The starting design was a nanobody directed against a bacterial Fe2OG dioxygenase domain-containing protein. All structures and outcomes here were computed, and no affinity was measured.

Target sequence: MASALSACGRGRSLAERLAEAEVFSRPPDQLIVHEYEPGQGISAHVDAPAFGSVIASLSLGSAVEVELRWRELRVQRLIAPGSLLILSGLARSRFTHAIPARKSDPLPEGGRQQRGRRVSLTFRTVTR

Starting nanobody sequence: QVQLQESGGGSVQPGGSLTLSCAASGYISSDAVMGWFRQAPGKENEGVAAIDGRTGRITYADSVKGRFTISRDNAKDTVYLRMNSLKPEDTAIYYCASFQFVLSGGPPRDYWGQGTQVTVSS

Modelled complex:
């Protein structure tokens, strides 16, 4: 697959483009690549403070629902392939984020969308 | 630059009703989540209700379900919180906030109002 890793290796890197777009104040220096099969998720958490004030995750392949929670308040986003999820401010520091472990996600208009294989590219800054 | 302004707070007796308003003085992205948060004396901030501008989904804290209703008037860029059957434990400063989580143009920004006091006591 043509990946963001390929684009980062030869030209203006995706990390540099994120800084130019002001998503990060400087190019992020960590990239984590994860692959998910349908049914796999991530338990609710807040990323460790050592990874800076902004986290950005590029989704490829299949759509997935992300859930953000602050106590009992819940917000869901269906993250389309090719979209960038940015966690900053309260979304980074106060809301937990999770991907429910299930094989399909509810659609806003009703019904459900089946998950396929998904790849995420997560960019962070190490604050040390 | 967006500013959020709450209004409609005040004092009521237990069982009473109030409606809070939050007006935006500027553009709020259609992808934004608008919500109400509260801080009671000596307690941490807690989420009360939110409406997702992108999907129209609404969520409430369990402690207010069935008593509070969030709504949005898109024509006026105003979000409301109708509070019925108020209890002393609802006493707090209520804040309106706007959040954005998925990039649609530039970095997302959080906006918060100044807060409005709600007091429930006999």
């Amino acid at each position: 697959m043509a990946s963001a890793l390929s684009a980062c290796g030869r030209g203006r890197s995706l990390a540099e483009r994120l800084a130019e777009a002001e998503v990060f104040s400087r190019p992020p220096d960590q990239l984590i690549v994860h692959e998910y099969e349908p049914g796999q998720g991530i338990s609710a958490h807040v990323d460790a403070p050592a990874f800076g004030s902004v986290i950005a995750s590029l989704s490829l392949g299949s759509a997935v629902e992300v859930e953000l929670r602050w106590r009992e308040l819940r917000v869901q986003r269906l993250i389309a392939p090719g979209s960038l999820l940015i966690l900053s401010g309260l979304a980074r520091s106060r809301f937990t984020h999770a991907i429910p472990a299930r094989k399909s996600d509810p659609l806003p208009e009703g019904g459900r969308q089946q998950r396929g294989r998904r790849v995420s590219l997560t960019f962070r800054t190490v604050t040390r | 630059q967006v500013q959020l302004q709450e209004s409609g707070g005040g004092s009521v007796q237990p069982g009473g009703s109030l409606t809070l308003s939050c007006a935006a003085s500027g553009y709020i992205s259609s992808d934004a989540v608008m919500g109400w948060f509260r801080q009671a004396p000596g307690k941490e901030n807690e989420g009360v209700a939110a409406i997702d501008g992108r999907t129209g989904r609404i969520t409430y804290a369990d402690s207010v379900k069935g008593r509070f209703t969030i709504s949005r008037d898109n024509a006026k860029d105003t979000v409301y919180l109708r509070m019925n059957s108020l209890k002393p434990e609802d006493t707090a400063i209520y804040y309106c906030a706007s959040f954005q989580f998925v990039l649609s143009g530039g970095p997302p920004r959080d906006y918060w109002g100044q807060g409005t006091q709600v007091t429930v006591s006999s």

Numbering runs sequentially along each chain rather than following an antibody scheme. The nanobody lay across target strands and adjoining loops. In CDR3, F101 met target L68, V75 and A91 and paired backbones with I86, while F99 rested on L90. In CDR2, D52 and R57 formed salt bridges with target R77 and E65, respectively. Framework residues F37, N45 and W112 surrounded target W70.

## Mutant 1

A32→F + R54→L scored above the starting design and became the best design so far. CDR2 residue R54 had placed its positive charge beside target R77; leucine kept the contact and plausibly relieved the repulsion. In CDR1, A32 had grazed R77, whereas F32 made no lasting target contact.

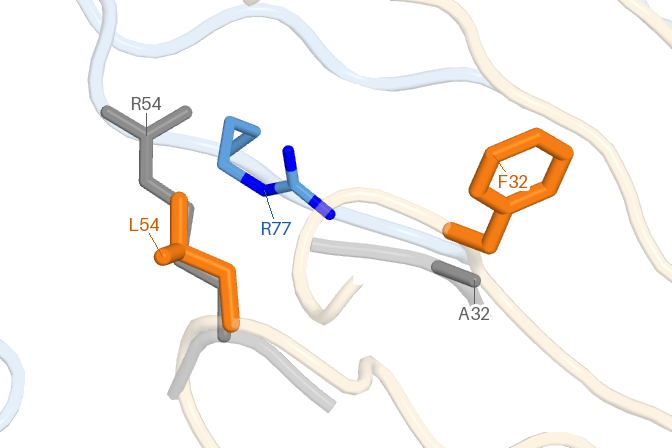
R54→L and A32→F near target R77, with old side chains gray, new ones orange and target residues blue. Here and below, any dashes link polar atoms that lie close in one sampled model; the discussion ignores those that don't recur across predictions.

## Mutant 2

V33→Q + F99→N came out far behind in the prediction. V33 in CDR1 had rested on target V75, and F99 on L90 and F95. The mutant could not be placed reliably, perhaps because polar amides suit these hydrophobic surfaces poorly.

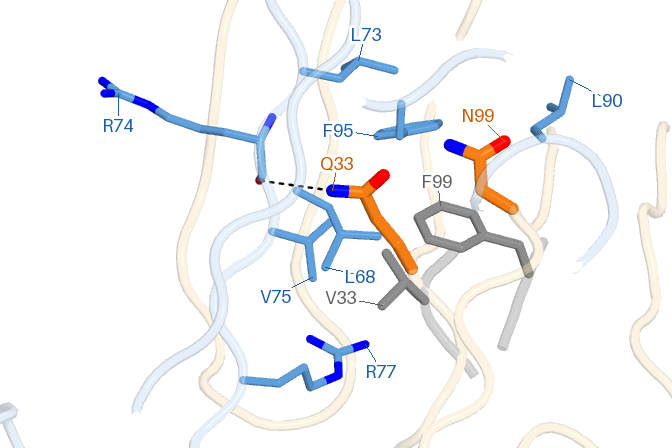
V33→Q and F99→N with target V75, L90 and F95.

## Mutant 3

T59→M + L103→A was predicted to be tolerated, scoring level with the best design so far, and was not retained. In CDR2, methionine traded threonine's contacts with target L73 and R74, including a hydrogen bond, for V75. In CDR3, A103 preserved leucine's backbone pairing with target L84 and still touched L84 and I86.

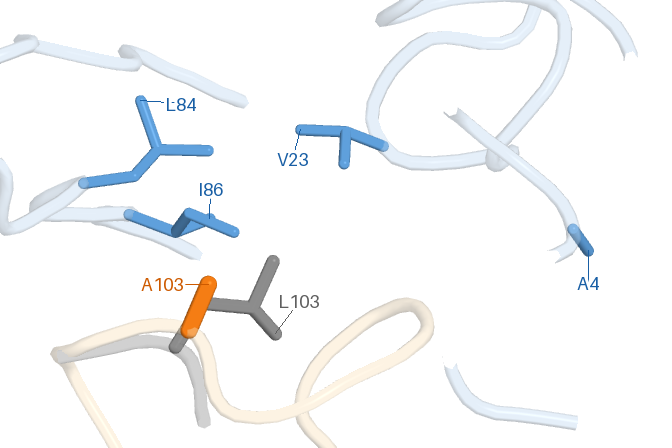
L103→A with target L84 and I86.

## Mutant 4

A97→R + L103→R left the prediction essentially unchanged and was set aside. At the base of CDR3, R97 reached target L90, which alanine had not, while binder W112 lost that contact. R103 still paired with target L84 and touched I86, suggesting that the backbone mattered more here than the side chain.

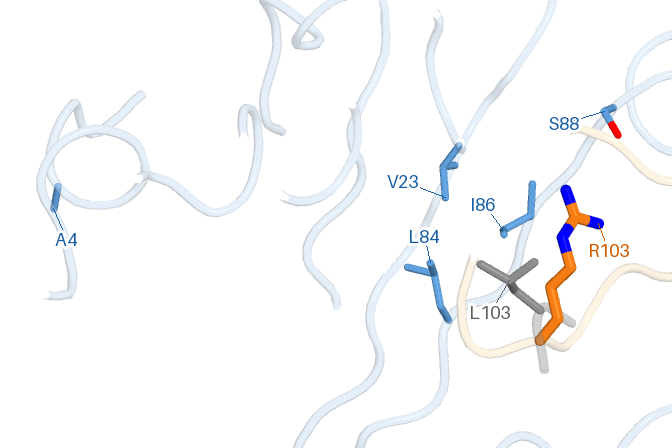
L103→R with target V23, L84 and I86.

## Mutant 5

Q100→R + P108→F, both in CDR3, was predicted to be advantageous and was carried forward. R100, like glutamine, only skimmed the target. F108 kept proline's contact with target I86, lost V23, and hydrogen-bonded to S88 through its backbone, which unlike proline's can act as a donor. Binder R57 also gained a hydrogen bond to target Q76, so the gain had several possible sources.

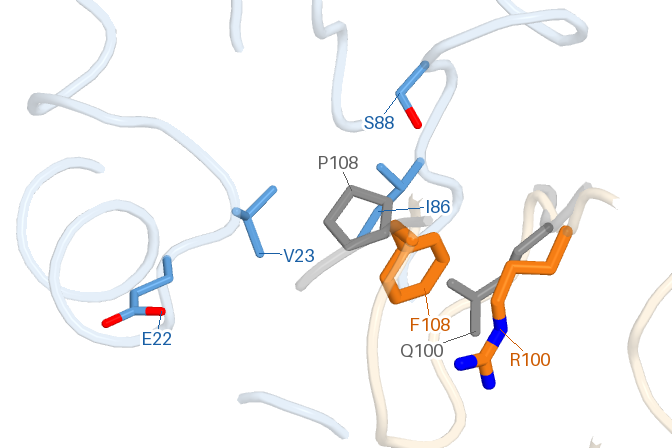
P108→F and Q100→R with target V23, I86 and S88.

## Mutant 6

D31→S + T59→N + F108→D came out ahead and became the best design so far. S31 in CDR1 kept its backbone hydrogen bond to target R77. N59 gave up target E72 and L73, retained the bond to the R74 backbone and added one to Q76. D108 left target I86 and hydrogen-bonded to S88. Small polar side chains apparently suited these sites, although none was tested alone.

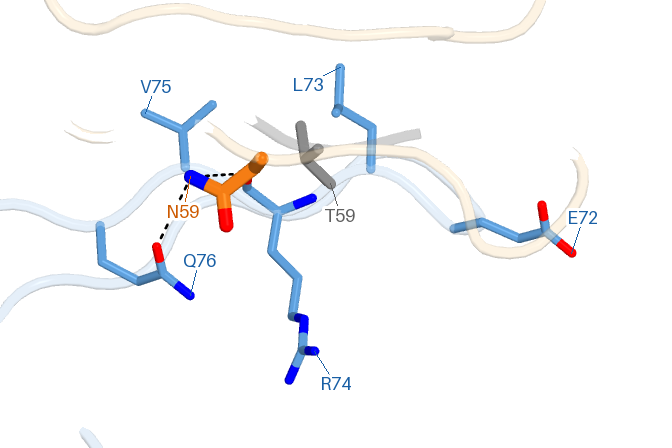
T59→N with target L73, R74 and Q76.

## Mutant 7

R57→I + V102→F scored below the best design so far. Isoleucine lost arginine's salt bridge to target E65 and hydrogen bond to Q76. In CDR3, F102 settled against target R77 and I79, which valine had only brushed, but this seemingly did not compensate.

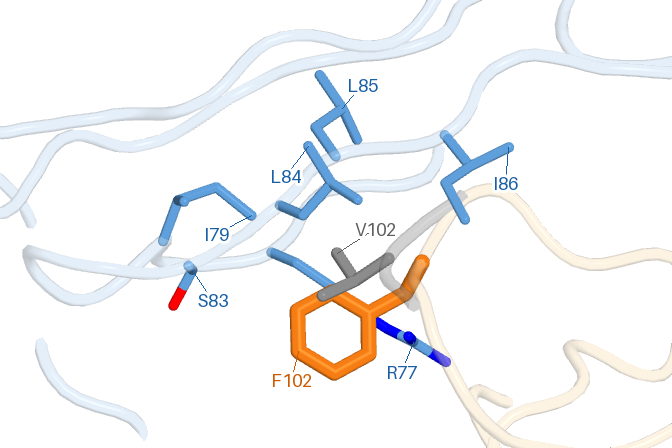
V102→F with target R77 and I79.

## Mutant 8

L54→D + F99→M was predicted to be strongly damaging. Despite its complementary charge, D54 lost leucine's contact with target R77. M99 still met target L90 and F95, but binder F101 lost its backbone pairing with I86, hinting that the loop had shifted.

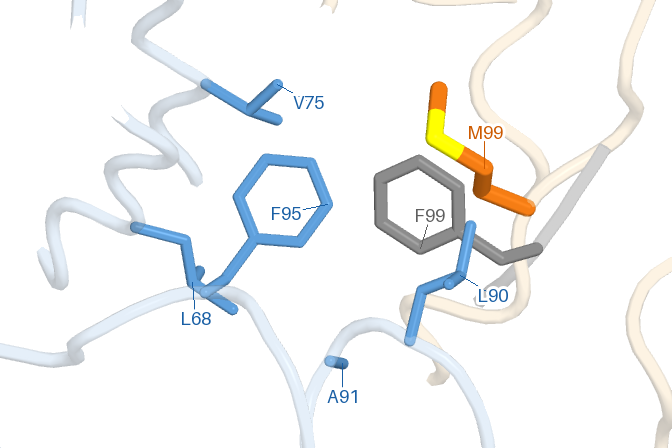
F99→M with target L90, A91 and F95.

## Mutant 9

R100→V + D110→S fell far behind in the prediction. In CDR3, S110 kept aspartate's hydrogen bond to the target L90 backbone but no longer lay against G89 and L90. Position 100 remained peripheral. These modest changes do not readily explain so large a drop.

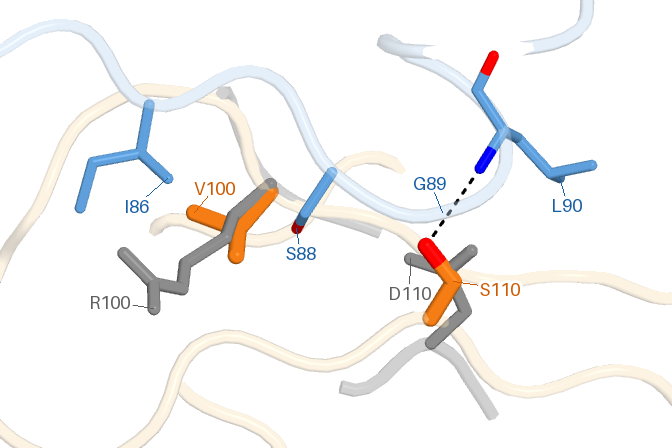
D110→S and R100→V with target I86, G89 and L90.

## Mutant 10

V33→I + N59→T scored far below the best design so far. I33 still touched target V75, while restoring threonine regained L73 but removed the hydrogen bond to Q76. Framework contacts with target W70, L73 and F95 were also lost, possibly because the bulkier isoleucine displaced the nanobody.

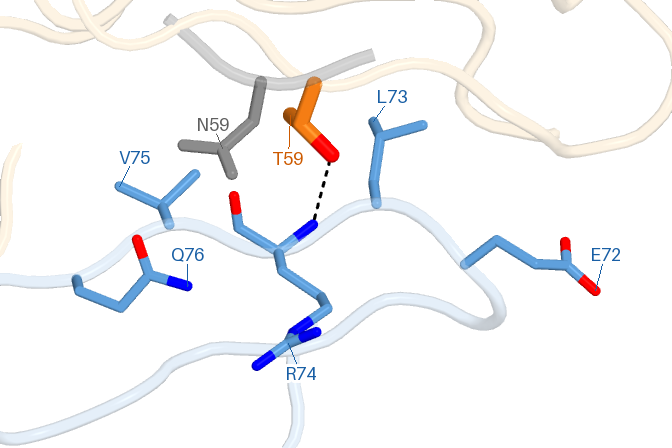
N59→T with target L73, R74 and Q76.

## Mutant 11

N59→F + F99→V was also predicted to be highly damaging. F59 spread over target R74, V75 and Q76 but lacked asparagine's hydrogen bonds. V99 kept target L90 and F95 and added A91, though a small branched side chain may fill this site less well than a ring.

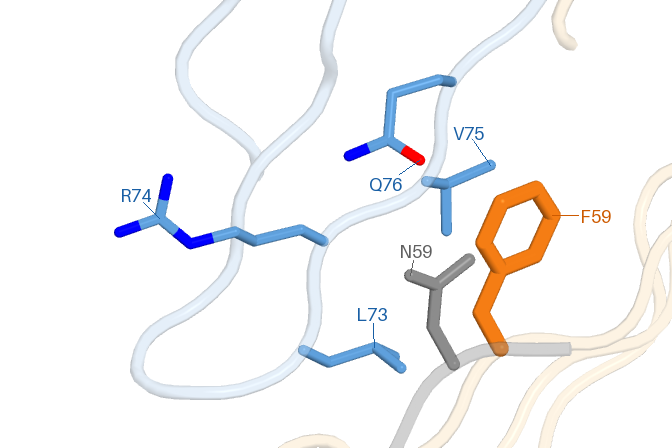
N59→F with target R74, V75 and Q76.

## Mutant 12

S31→L + A50→L + D52→G came out far behind, and its placement was uncertain. S31 and D52 had both engaged target R77, and A50 in CDR2 had touched L73. Glycine cannot form a salt bridge, and leucine may have crowded the space that alanine occupied.

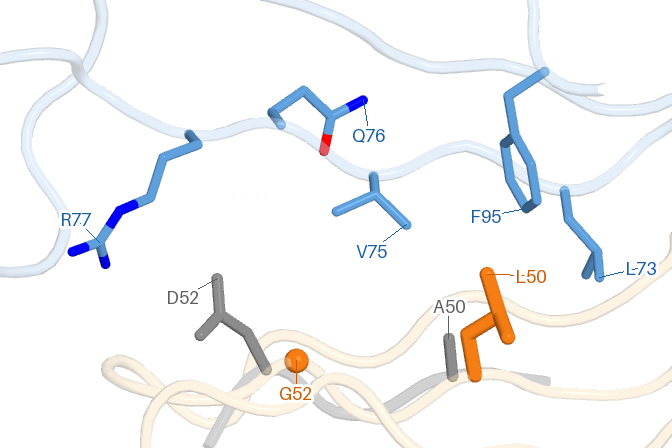
A50→L and D52→G with target L73, V75 and R77.

## Mutant 13

D52→S + F101→Y scored far lower and yielded no dependable model of the complex. Serine removed the charge that had paired with target R77. Tyrosine introduced a hydroxyl where F101 had nestled among target L68, V75, R77 and L85. Either substitution could have been responsible.

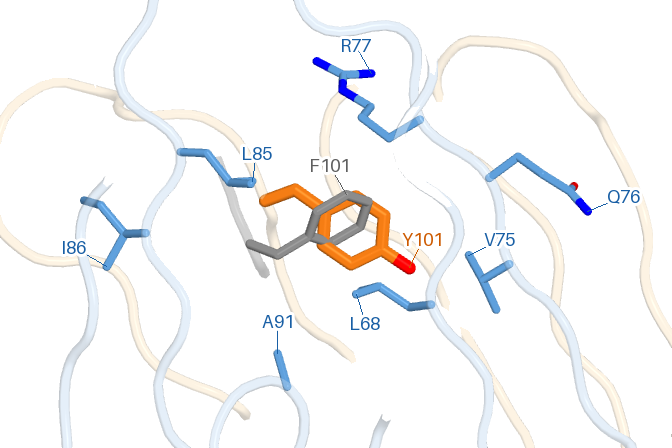
F101→Y with target L68, V75, R77 and L85.

## Mutant 14

For S31→T + F101→T, the predicted damage was large. T31 preserved the backbone bond to target R77. T101 kept target L68 and hydrogen-bonded to R77, but lost V75, L85 and the pairing with I86; binder L103 also came unpaired from L84. Threonine was probably too small and polar to anchor CDR3.

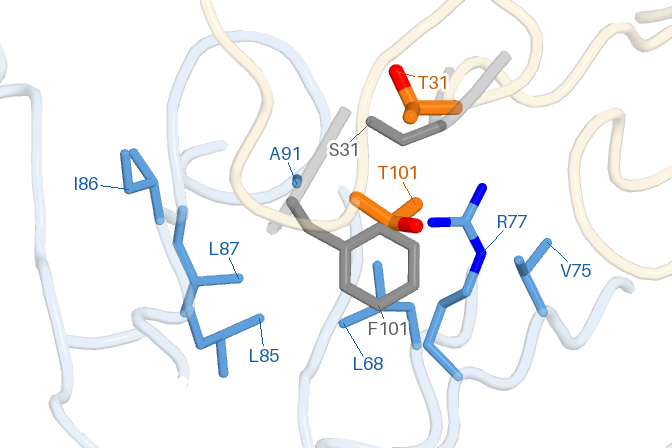
F101→T and S31→T with target L68, R77 and I86.

## Mutant 15

R57→N + F101→I + D108→N came out behind in the prediction. N57 lost the salt bridge to target E65 and the hydrogen bond to Q76, while N108 still bonded to S88. I101 lost target V75 but kept L68, R77, L85 and the I86 pairing, suggesting that a hydrophobic replacement could partly stand in for phenylalanine.

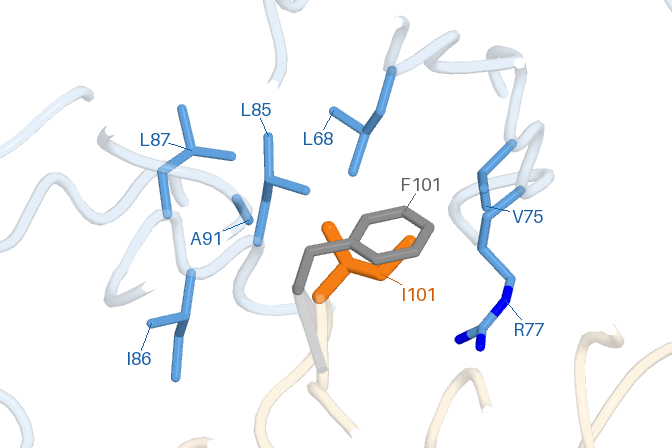
F101→I with target L68, V75 and L85.

## Mutant 16

R57→K + F101→Y scored far below the best design so far. Lysine retained the charge and touched target Q76, yet reproduced neither arginine's hydrogen bond there nor its E65 salt bridge. Y101 kept phenylalanine's contacts and added a bond to the target Q76 backbone. However, binder V33 lost V75 and N59 lost Q76, suggesting that neighbouring contacts had been disturbed.

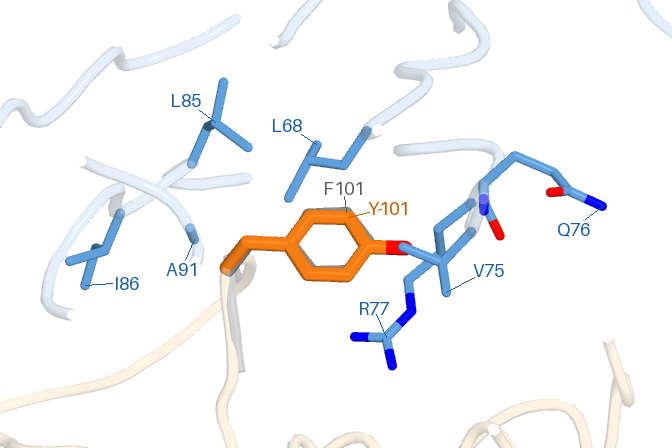
F101→Y with target V75, Q76 and I86.

## Final design

Mutant 6 was the best overall, scoring far above the start with a confidently predicted interface. Its net substitutions were D31→S + A32→F + R54→L + T59→N + Q100→R + P108→D.

Final nanobody sequence: QVQLQESGGGSVQPGGSLTLSCAASGYISSSFVMGWFRQAPGKENEGVAAIDGLTGRINYADSVKGRFTISRDNAKDTVYLRMNSLKPEDTAIYYCASFRFVLSGGPDRDYWGQGTQVTVSS

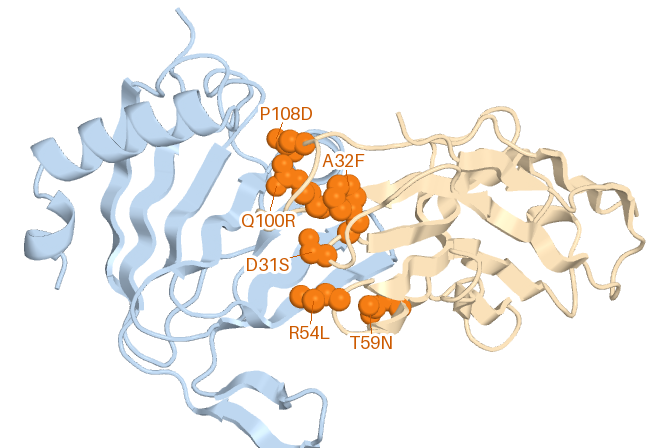
The final complex, with the target pale blue, the nanobody pale orange and side chains differing from the start as orange spheres.

Because substitutions were made in groups, individual preferences remain inferences. The predictions favored a hydrophobic core: binder F101 among target L68, V75 and L85, F99 against L90 and F95, and compact V33 and A50 against V75 and L73. CDR3 paired backbones with target I86 and L84, with a flexible choice of side chain at binder position 103.

Around this core, they favored binder D52 and uncharged L54 beside target R77, R57 reaching E65 and Q76, N59 bonding to R74 and Q76, D108 at S88, and D110 against G89 and L90. The changes to avoid, on these predictions, were polar or smaller replacements for F99 and F101, extra bulk at binder positions 33 and 50, a positive charge next to target R77, and loss of either CDR2 salt bridge.